Redesigning a nanobody against a Streptomyces SRCR domain-containing protein

The target is an SRCR domain-containing protein from an unclassified Streptomyces: MTESLPADVADVLAAVLNTDSPVHAALRRQVPHLSVRARCTCGCGTAYFELDTAEVAPAPADPGTVVAAEAQLVTEAGECPGKVLAFMEGGYLSWLEVCSWSDDIEVTLAAARHWIQPRS

The starting nanobody, numbered sequentially along its chain: QVQLVETGGGLVQPGGSLRLSCTASGFKRPIKLMTWYRQAPGKQRELVAVIRIELGFTNYTDSVRGRFTISRDNTKNMVYLQMNSLKPEDTAVYYCNVYGNDSWGQGTQVTVSS

All structures, and all verdicts on whether a change helps binding, are computed rather than measured.

The binder's Arg52 forms a salt bridge with target Glu97 and a hydrogen bond with Tyr48. Its Glu54 hydrogen-bonds to target Thr41, and its Asn101 rests against target Trp101. Would R52H/E54D/N101F strengthen the grip? No, the predicted grip is far weaker, with no reliable placement of the binder. Shorter side chains at 52 and 54 may fall short of their partners, though no change is tested alone.

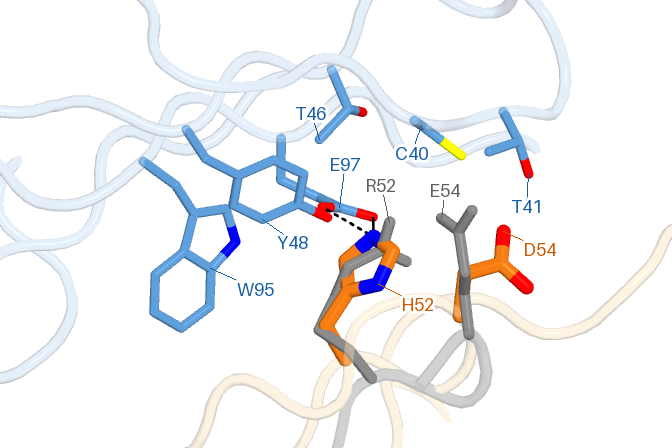
R52H and E54D near target Thr41, Tyr48 and Glu97, with old side chains gray, new ones orange and target residues blue. These views use one predicted model apiece and draw its polar contacts as dashes; some don't hold up in repeat predictions, and the text doesn't count them.

The binder's Val50 sits against target Trp95. Is binding worse or better with V50L? Much worse, by prediction, and the complex has no dependable arrangement. Leucine is also hydrophobic, so its extra length or different branching probably fits poorly here.

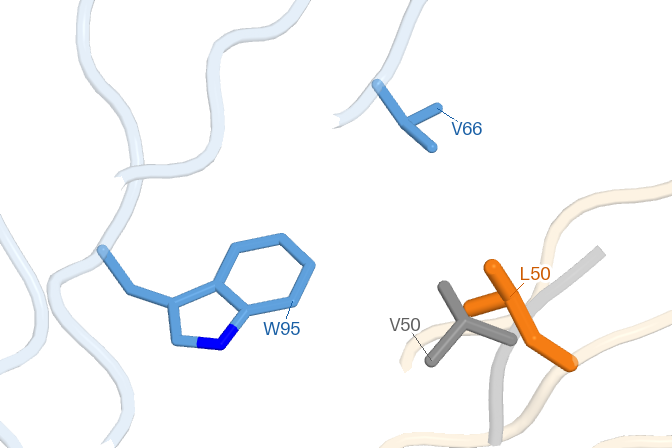
V50L beside target Val66 and Trp95.

The binder's Lys28 pairs with target Asp103, Arg52 with Glu97, and the backbone of Gly100 with Lys83. After K28R/R52Y/G100N, does the binder attach better? No, it is predicted to attach far less well and finds no convincing position. Losing the positive charge at 52 is one plausible cause.

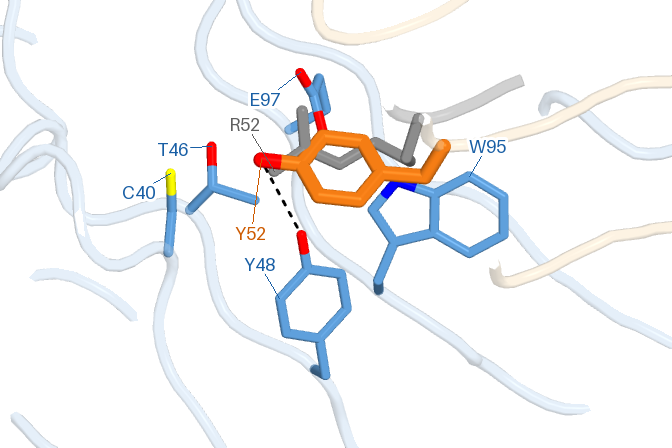
R52Y among target Tyr48, Trp95 and Glu97.

The binder's Arg29 hydrogen-bonds to the backbone of target Ser102, Phe57 has no steady partner, and Asn59 lies against target Thr65 and Trp95. How does R29K/F57W/N59S affect the bound state? It is stabilised in the model, and this variant becomes the incumbent, the design to beat. Lys29 keeps the backbone bond and adds one to target Ser100, Trp57 reaches target Arg37, and Ser59 stays by Thr65. The binder's Lys32 also bonds to the backbone of target Val98. The gain may be shared among these contacts.

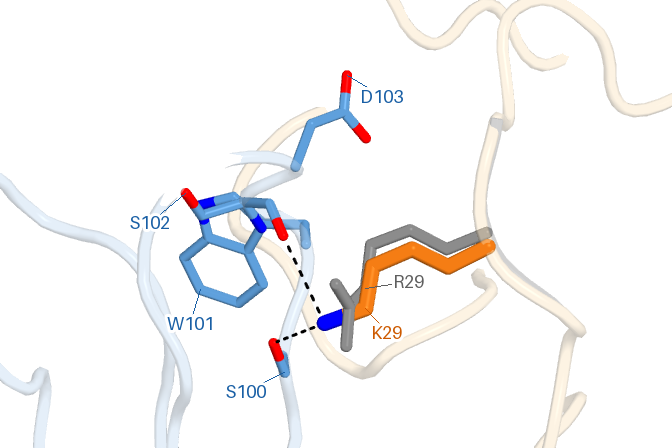
R29K alongside target Ser100, Trp101, Ser102 and Asp103.

The binder's Tyr99 leans on target Trp101. Would you regret ordering Y99N? No, predicted binding improves, and the change is kept. Asn99 only grazes target Cys99, Ser100 and Trp101, but the binder's Asp102 now meets Trp101. Its Lys29 trades the hydrogen bond to Ser100 for simple contact, and Lys28 loses its salt bridge. The neighbouring loops may settle better, though the contacts offer no clear explanation.

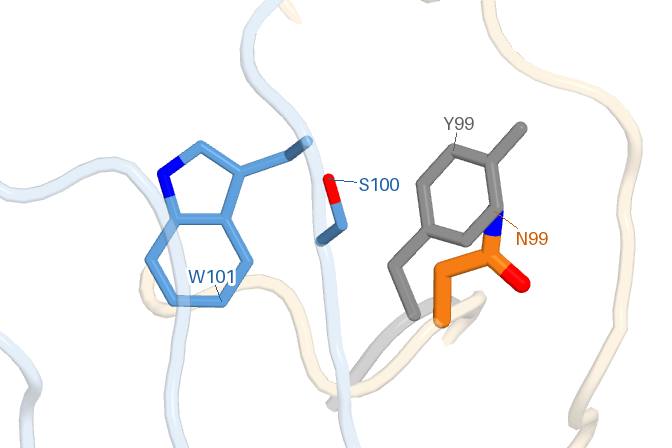
Y99N next to target Ser100 and Trp101.

The binder's Arg52 still links target Tyr48 and Glu97. Would R52W tighten the hold? No, the predicted hold is far weaker, and the binder cannot be placed with any certainty. This lone change suggests that a bulky neutral ring cannot replace a flexible positive chain beside Glu97.

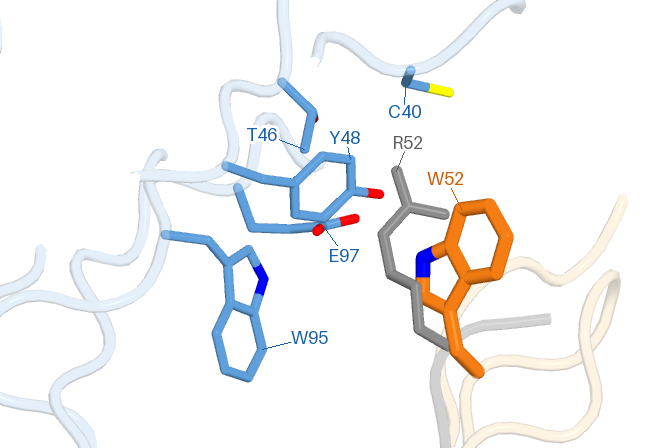
R52W with target Tyr48, Trp95 and Glu97.

Besides those Arg52 contacts, the incumbent has a hydrogen bond from Ser59 to target Thr65. Is binding worse or better with R52K/S59T? Better in the prediction, and both changes carry forward. Lys52 preserves the salt bridge and hydrogen bond while also lying against Tyr48. Thr59 keeps the bond to Thr65, and the binder's Lys28 regains its salt bridge. Lysine may supply the needed charge with a neater fit, but its share is not isolated.

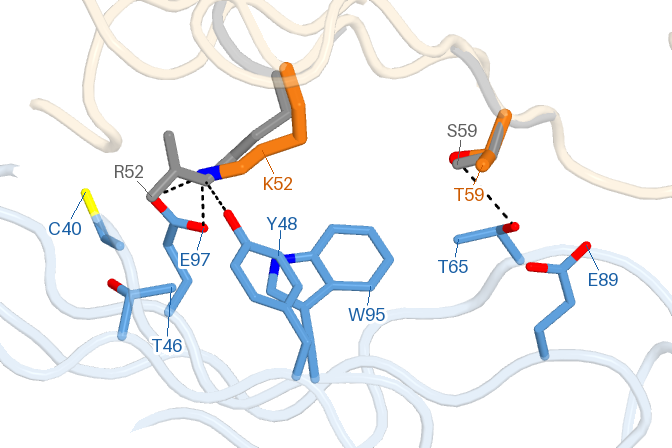
R52K and S59T with target Tyr48, Thr65, Trp95 and Glu97.

The binder's Thr58 has no lasting target contact, while Thr59 touches and hydrogen-bonds to target Thr65. Does the binder attach better after T58S/T59S? No, computed binding is about as before, so the incumbent stays. Ser58 remains uninvolved and Ser59 keeps the hydrogen bond, although the binder's Trp57 loses target Tyr48 and its Arg65 loses target Glu89. The hydroxyl at 59 seems to matter more than the methyl group.

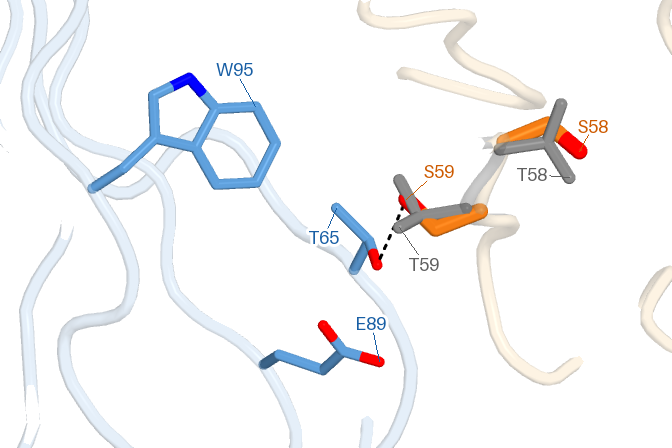
T58S and T59S near target Thr65, Glu89 and Trp95.

The binder's Lys32 brushes target Cys42, Cys44 and Val98, and Glu54 hydrogen-bonds to Thr41. Its Asp102 bonds to target Gln72, pairs with Lys83 and touches Trp101. What does K32Q/E54L/D102N do to the bound state? The model finds it destabilised. Gln32 only skims Cys42, Leu54 cannot make the side-chain hydrogen bonds, and Asn102 gives up Gln72 and reduces the salt bridge to a hydrogen bond. These polar losses probably add up.

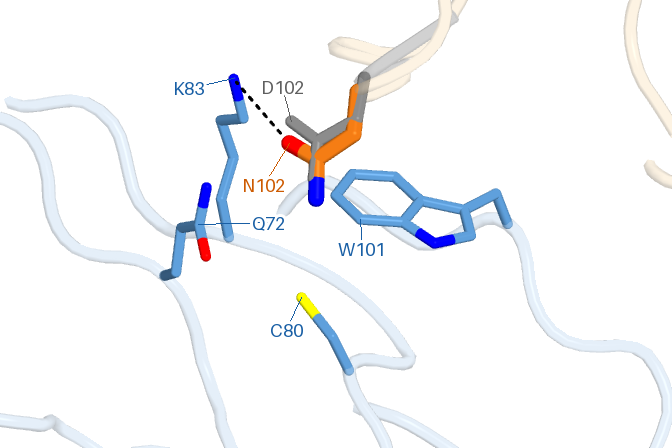
D102N among target Gln72, Cys80, Lys83 and Trp101.

The binder's Lys28 pairs with target Asp103, Asn99 lightly meets the stretch from Cys99 to Trp101, and the Gly100 backbone bonds to Lys83. Is K28F/N99Y/G100I an order to regret? No, it improves predicted binding and becomes the incumbent. Phe28 rests on Asp103, Ile100 just reaches Trp101, and the restored Tyr99 now lies across target Lys83, Leu85 and Cys99. The binder's Tyr37 gains target Val67, while Asp102 loses its salt bridge. Tyrosine occupies a different site than before, so its value probably depends on its neighbours.

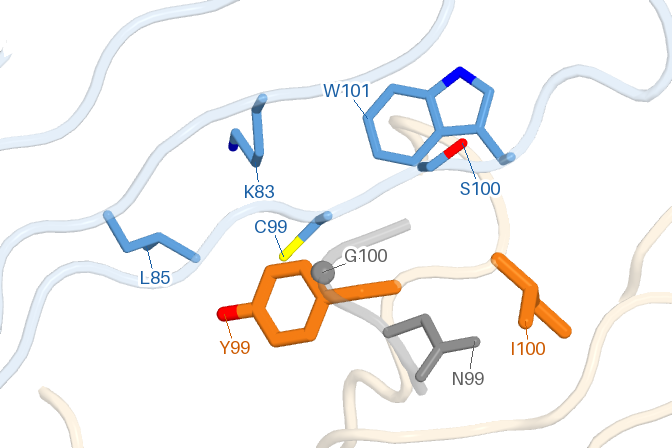
N99Y and G100I with target Lys83, Leu85, Cys99 and Trp101.

The binder's Phe28 touches target Asp103, Lys52 engages Tyr48, Trp95 and Glu97, and Trp57 now covers Tyr48 and Trp95. Would F28I/K52G/W57L strengthen the grip? No, it greatly weakens the modelled grip. Ile28 and Leu57 keep the same partners, but Gly52 retains only a faint contact with Trp95. Losing the salt bridge and hydrogen bond at 52 is the likeliest cause.

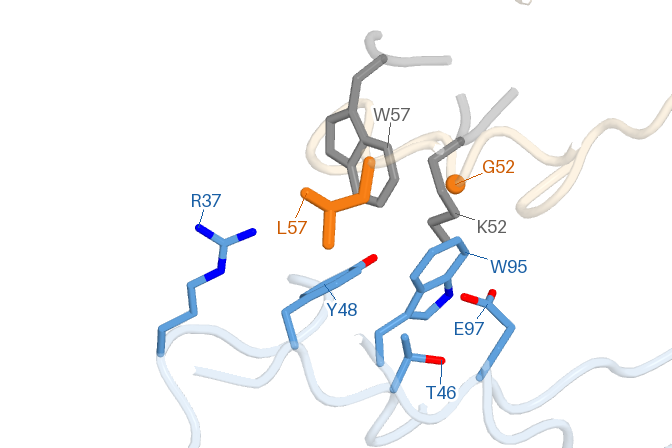
K52G and W57L near target Tyr48, Trp95 and Glu97.

The binder's Thr59 bonds to target Thr65, Tyr99 covers Lys83, Leu85 and Cys99, and Asn101 grazes target Trp101. Is binding worse or better with T59Y/Y99W/N101I? Far worse, as predicted, with no trustworthy bound structure. Larger rings at 59 or 99 could crowd the interface, but the cause remains unresolved.

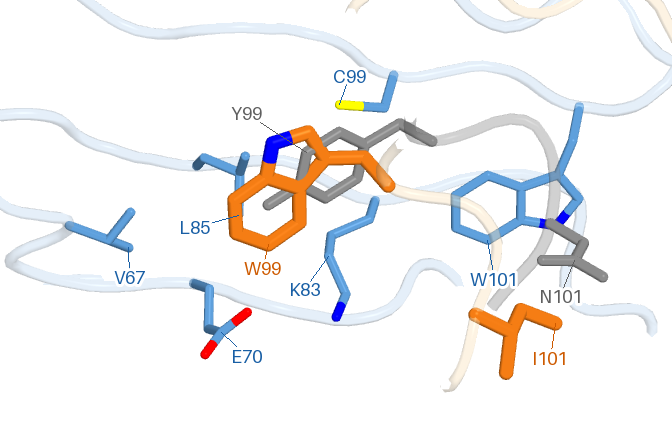
Y99W and N101I near target Lys83, Leu85, Cys99 and Trp101.

The binder's Asp102 hydrogen-bonds to target Gln72 and touches Trp101. Does D102E make it attach better? No, the expected attachment is much the same, and Asp102 is retained. Glu102 keeps Trp101 and exchanges Gln72 for contact with target Cys80, while the binder's Arg65 loses its salt bridge. This position apparently has room for either acid.

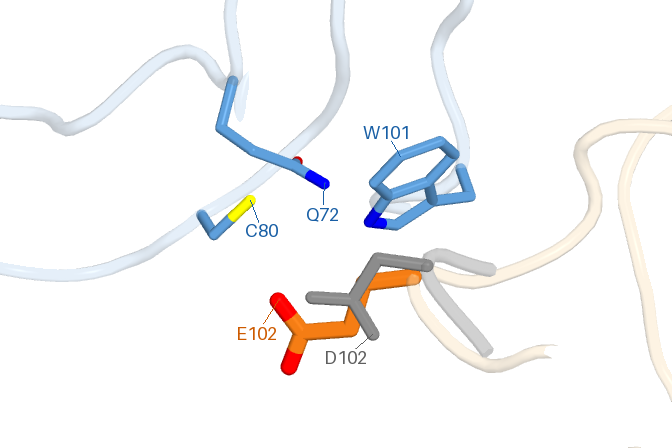
D102E beside target Gln72, Cys80 and Trp101.

The binder's Phe28 meets target Asp103, Trp57 lies over Tyr48 and Trp95, and Asn101 skims target Trp101. How would you characterise the effect of F28K/W57P/N101S? The computed complex is strongly destabilised. Lys28 restores a salt bridge, Pro57 keeps both aromatic partners, and Ser101 has no steady contact. The binder's framework residues Tyr37 and Leu47 both lose target Val67, and Leu47 also loses Thr65. Proline may cover less surface or reshape the loop, shifting the binder.

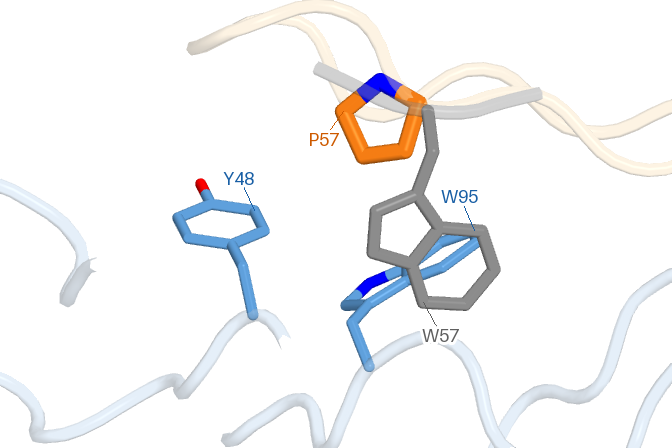
W57P with target Tyr48 and Trp95, the old binder superimposed on the new pose.

The binder's Leu33 rests against target Glu97. Would you regret ordering L33R? Probably, since predicted binding falls sharply. Arg33 does form a salt bridge with Glu97 and reaches target Phe87, but the binder's Lys52 loses its bond to Tyr48, and Tyr37 and Leu47 lose Val67. Another long cation beside Glu97 seems to disturb more than it adds.

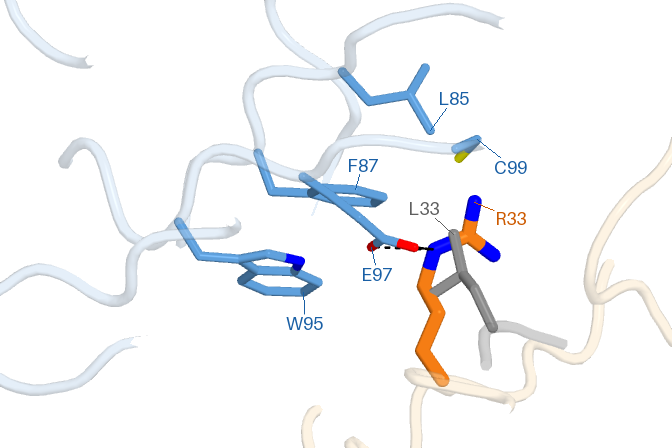
L33R among target Leu85, Phe87, Trp95 and Glu97.

The binder's Phe28 contacts target Asp103, Tyr99 spans Lys83, Leu85 and Cys99, and Asp102 meets Gln72 and Trp101. Would F28M/Y99V/D102Y give a firmer hold? No, a much weaker one is predicted. Met28 has no steady partner, Val99 and Tyr102 contact only Trp101, and the framework again loses target Val67. Uncovering the patch around Leu85 and dropping the Gln72 bond may both contribute.

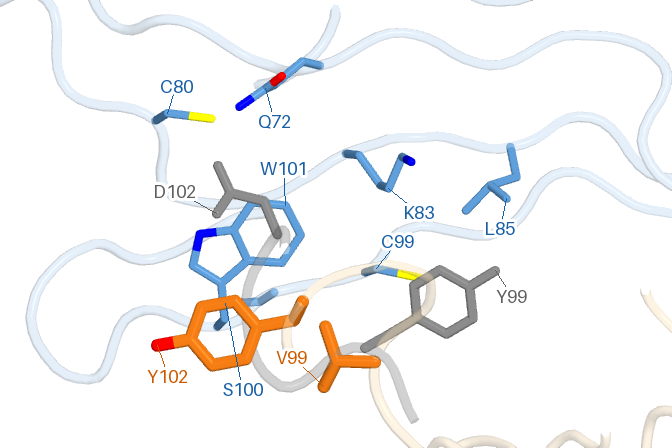
Y99V and D102Y with target Gln72, Lys83, Leu85, Cys99 and Trp101.

The binder's Phe28 sits on target Asp103, Leu55 on Tyr48, and Tyr99 on Lys83, Leu85 and Cys99. Is binding worse or better with F28K/L55Y/Y99W? Far worse in the model. Lys28 makes a salt bridge, Tyr55 leaves Tyr48 to hydrogen-bond with target Thr41, and Trp99 keeps the tyrosine's partners. Meanwhile the framework loses Val67 and the binder's Lys52 loses Trp95. The larger rings may push the binder out of its close fit, though no single change can be blamed.

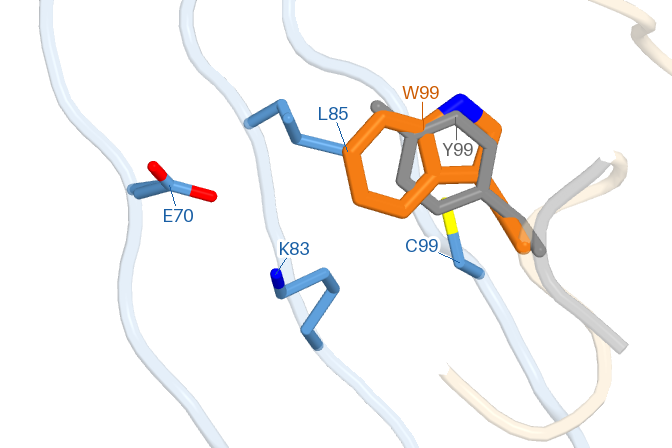
Y99W beside target Glu70, Lys83, Leu85 and Cys99.

The best design overall is the K28F/N99Y/G100I variant. It differs from the start by K28F/R29K/R52K/F57W/N59T/G100I and is predicted to bind far better, with a confidently modelled interface: QVQLVETGGGLVQPGGSLRLSCTASGFFKPIKLMTWYRQAPGKQRELVAVIKIELGWTTYTDSVRGRFTISRDNTKNMVYLQMNSLKPEDTAVYYCNVYINDSWGQGTQVTVSS

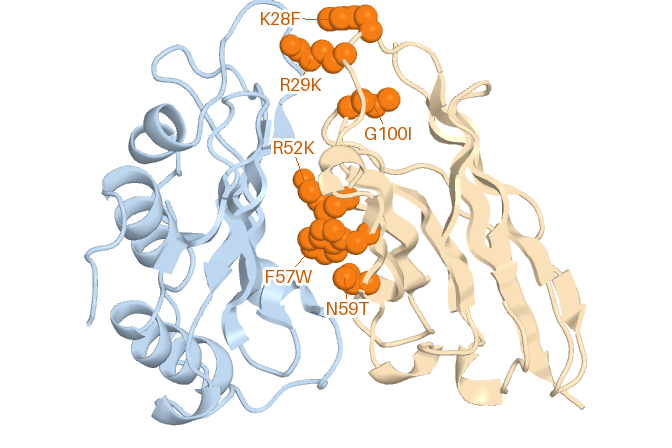
The final complex, with the target pale blue, the binder pale orange and side chains that differ from the start as orange spheres.

The predictions favor a binder centred on target Tyr48, Trp95 and Glu97. That means a flexible positive side chain at binder position 52, lysine in the best design, surrounded by nonpolar Leu33, Val50, Leu55 and Trp57. Around this centre they favor Glu54 for hydrogen bonds to target Thr41, a small hydroxyl side chain at 59 for Thr65, and Lys29 for the Ser102 backbone. Either acid serves at binder position 102, beside target Trp101. Binder Tyr99, accompanied by Phe28 and Ile100, covers target Lys83, Leu85 and Cys99, while framework Tyr37 and Leu47 stay against target Val67.

The predictions argue against neutral replacements at 52, leucine at 50 and arginine at 33. Since they were tested only alongside other changes, tryptophan at 99 and smaller residues at 57 are less firmly disfavored. A new salt bridge is no guarantee of better predicted binding, especially when the surrounding nonpolar contacts slip.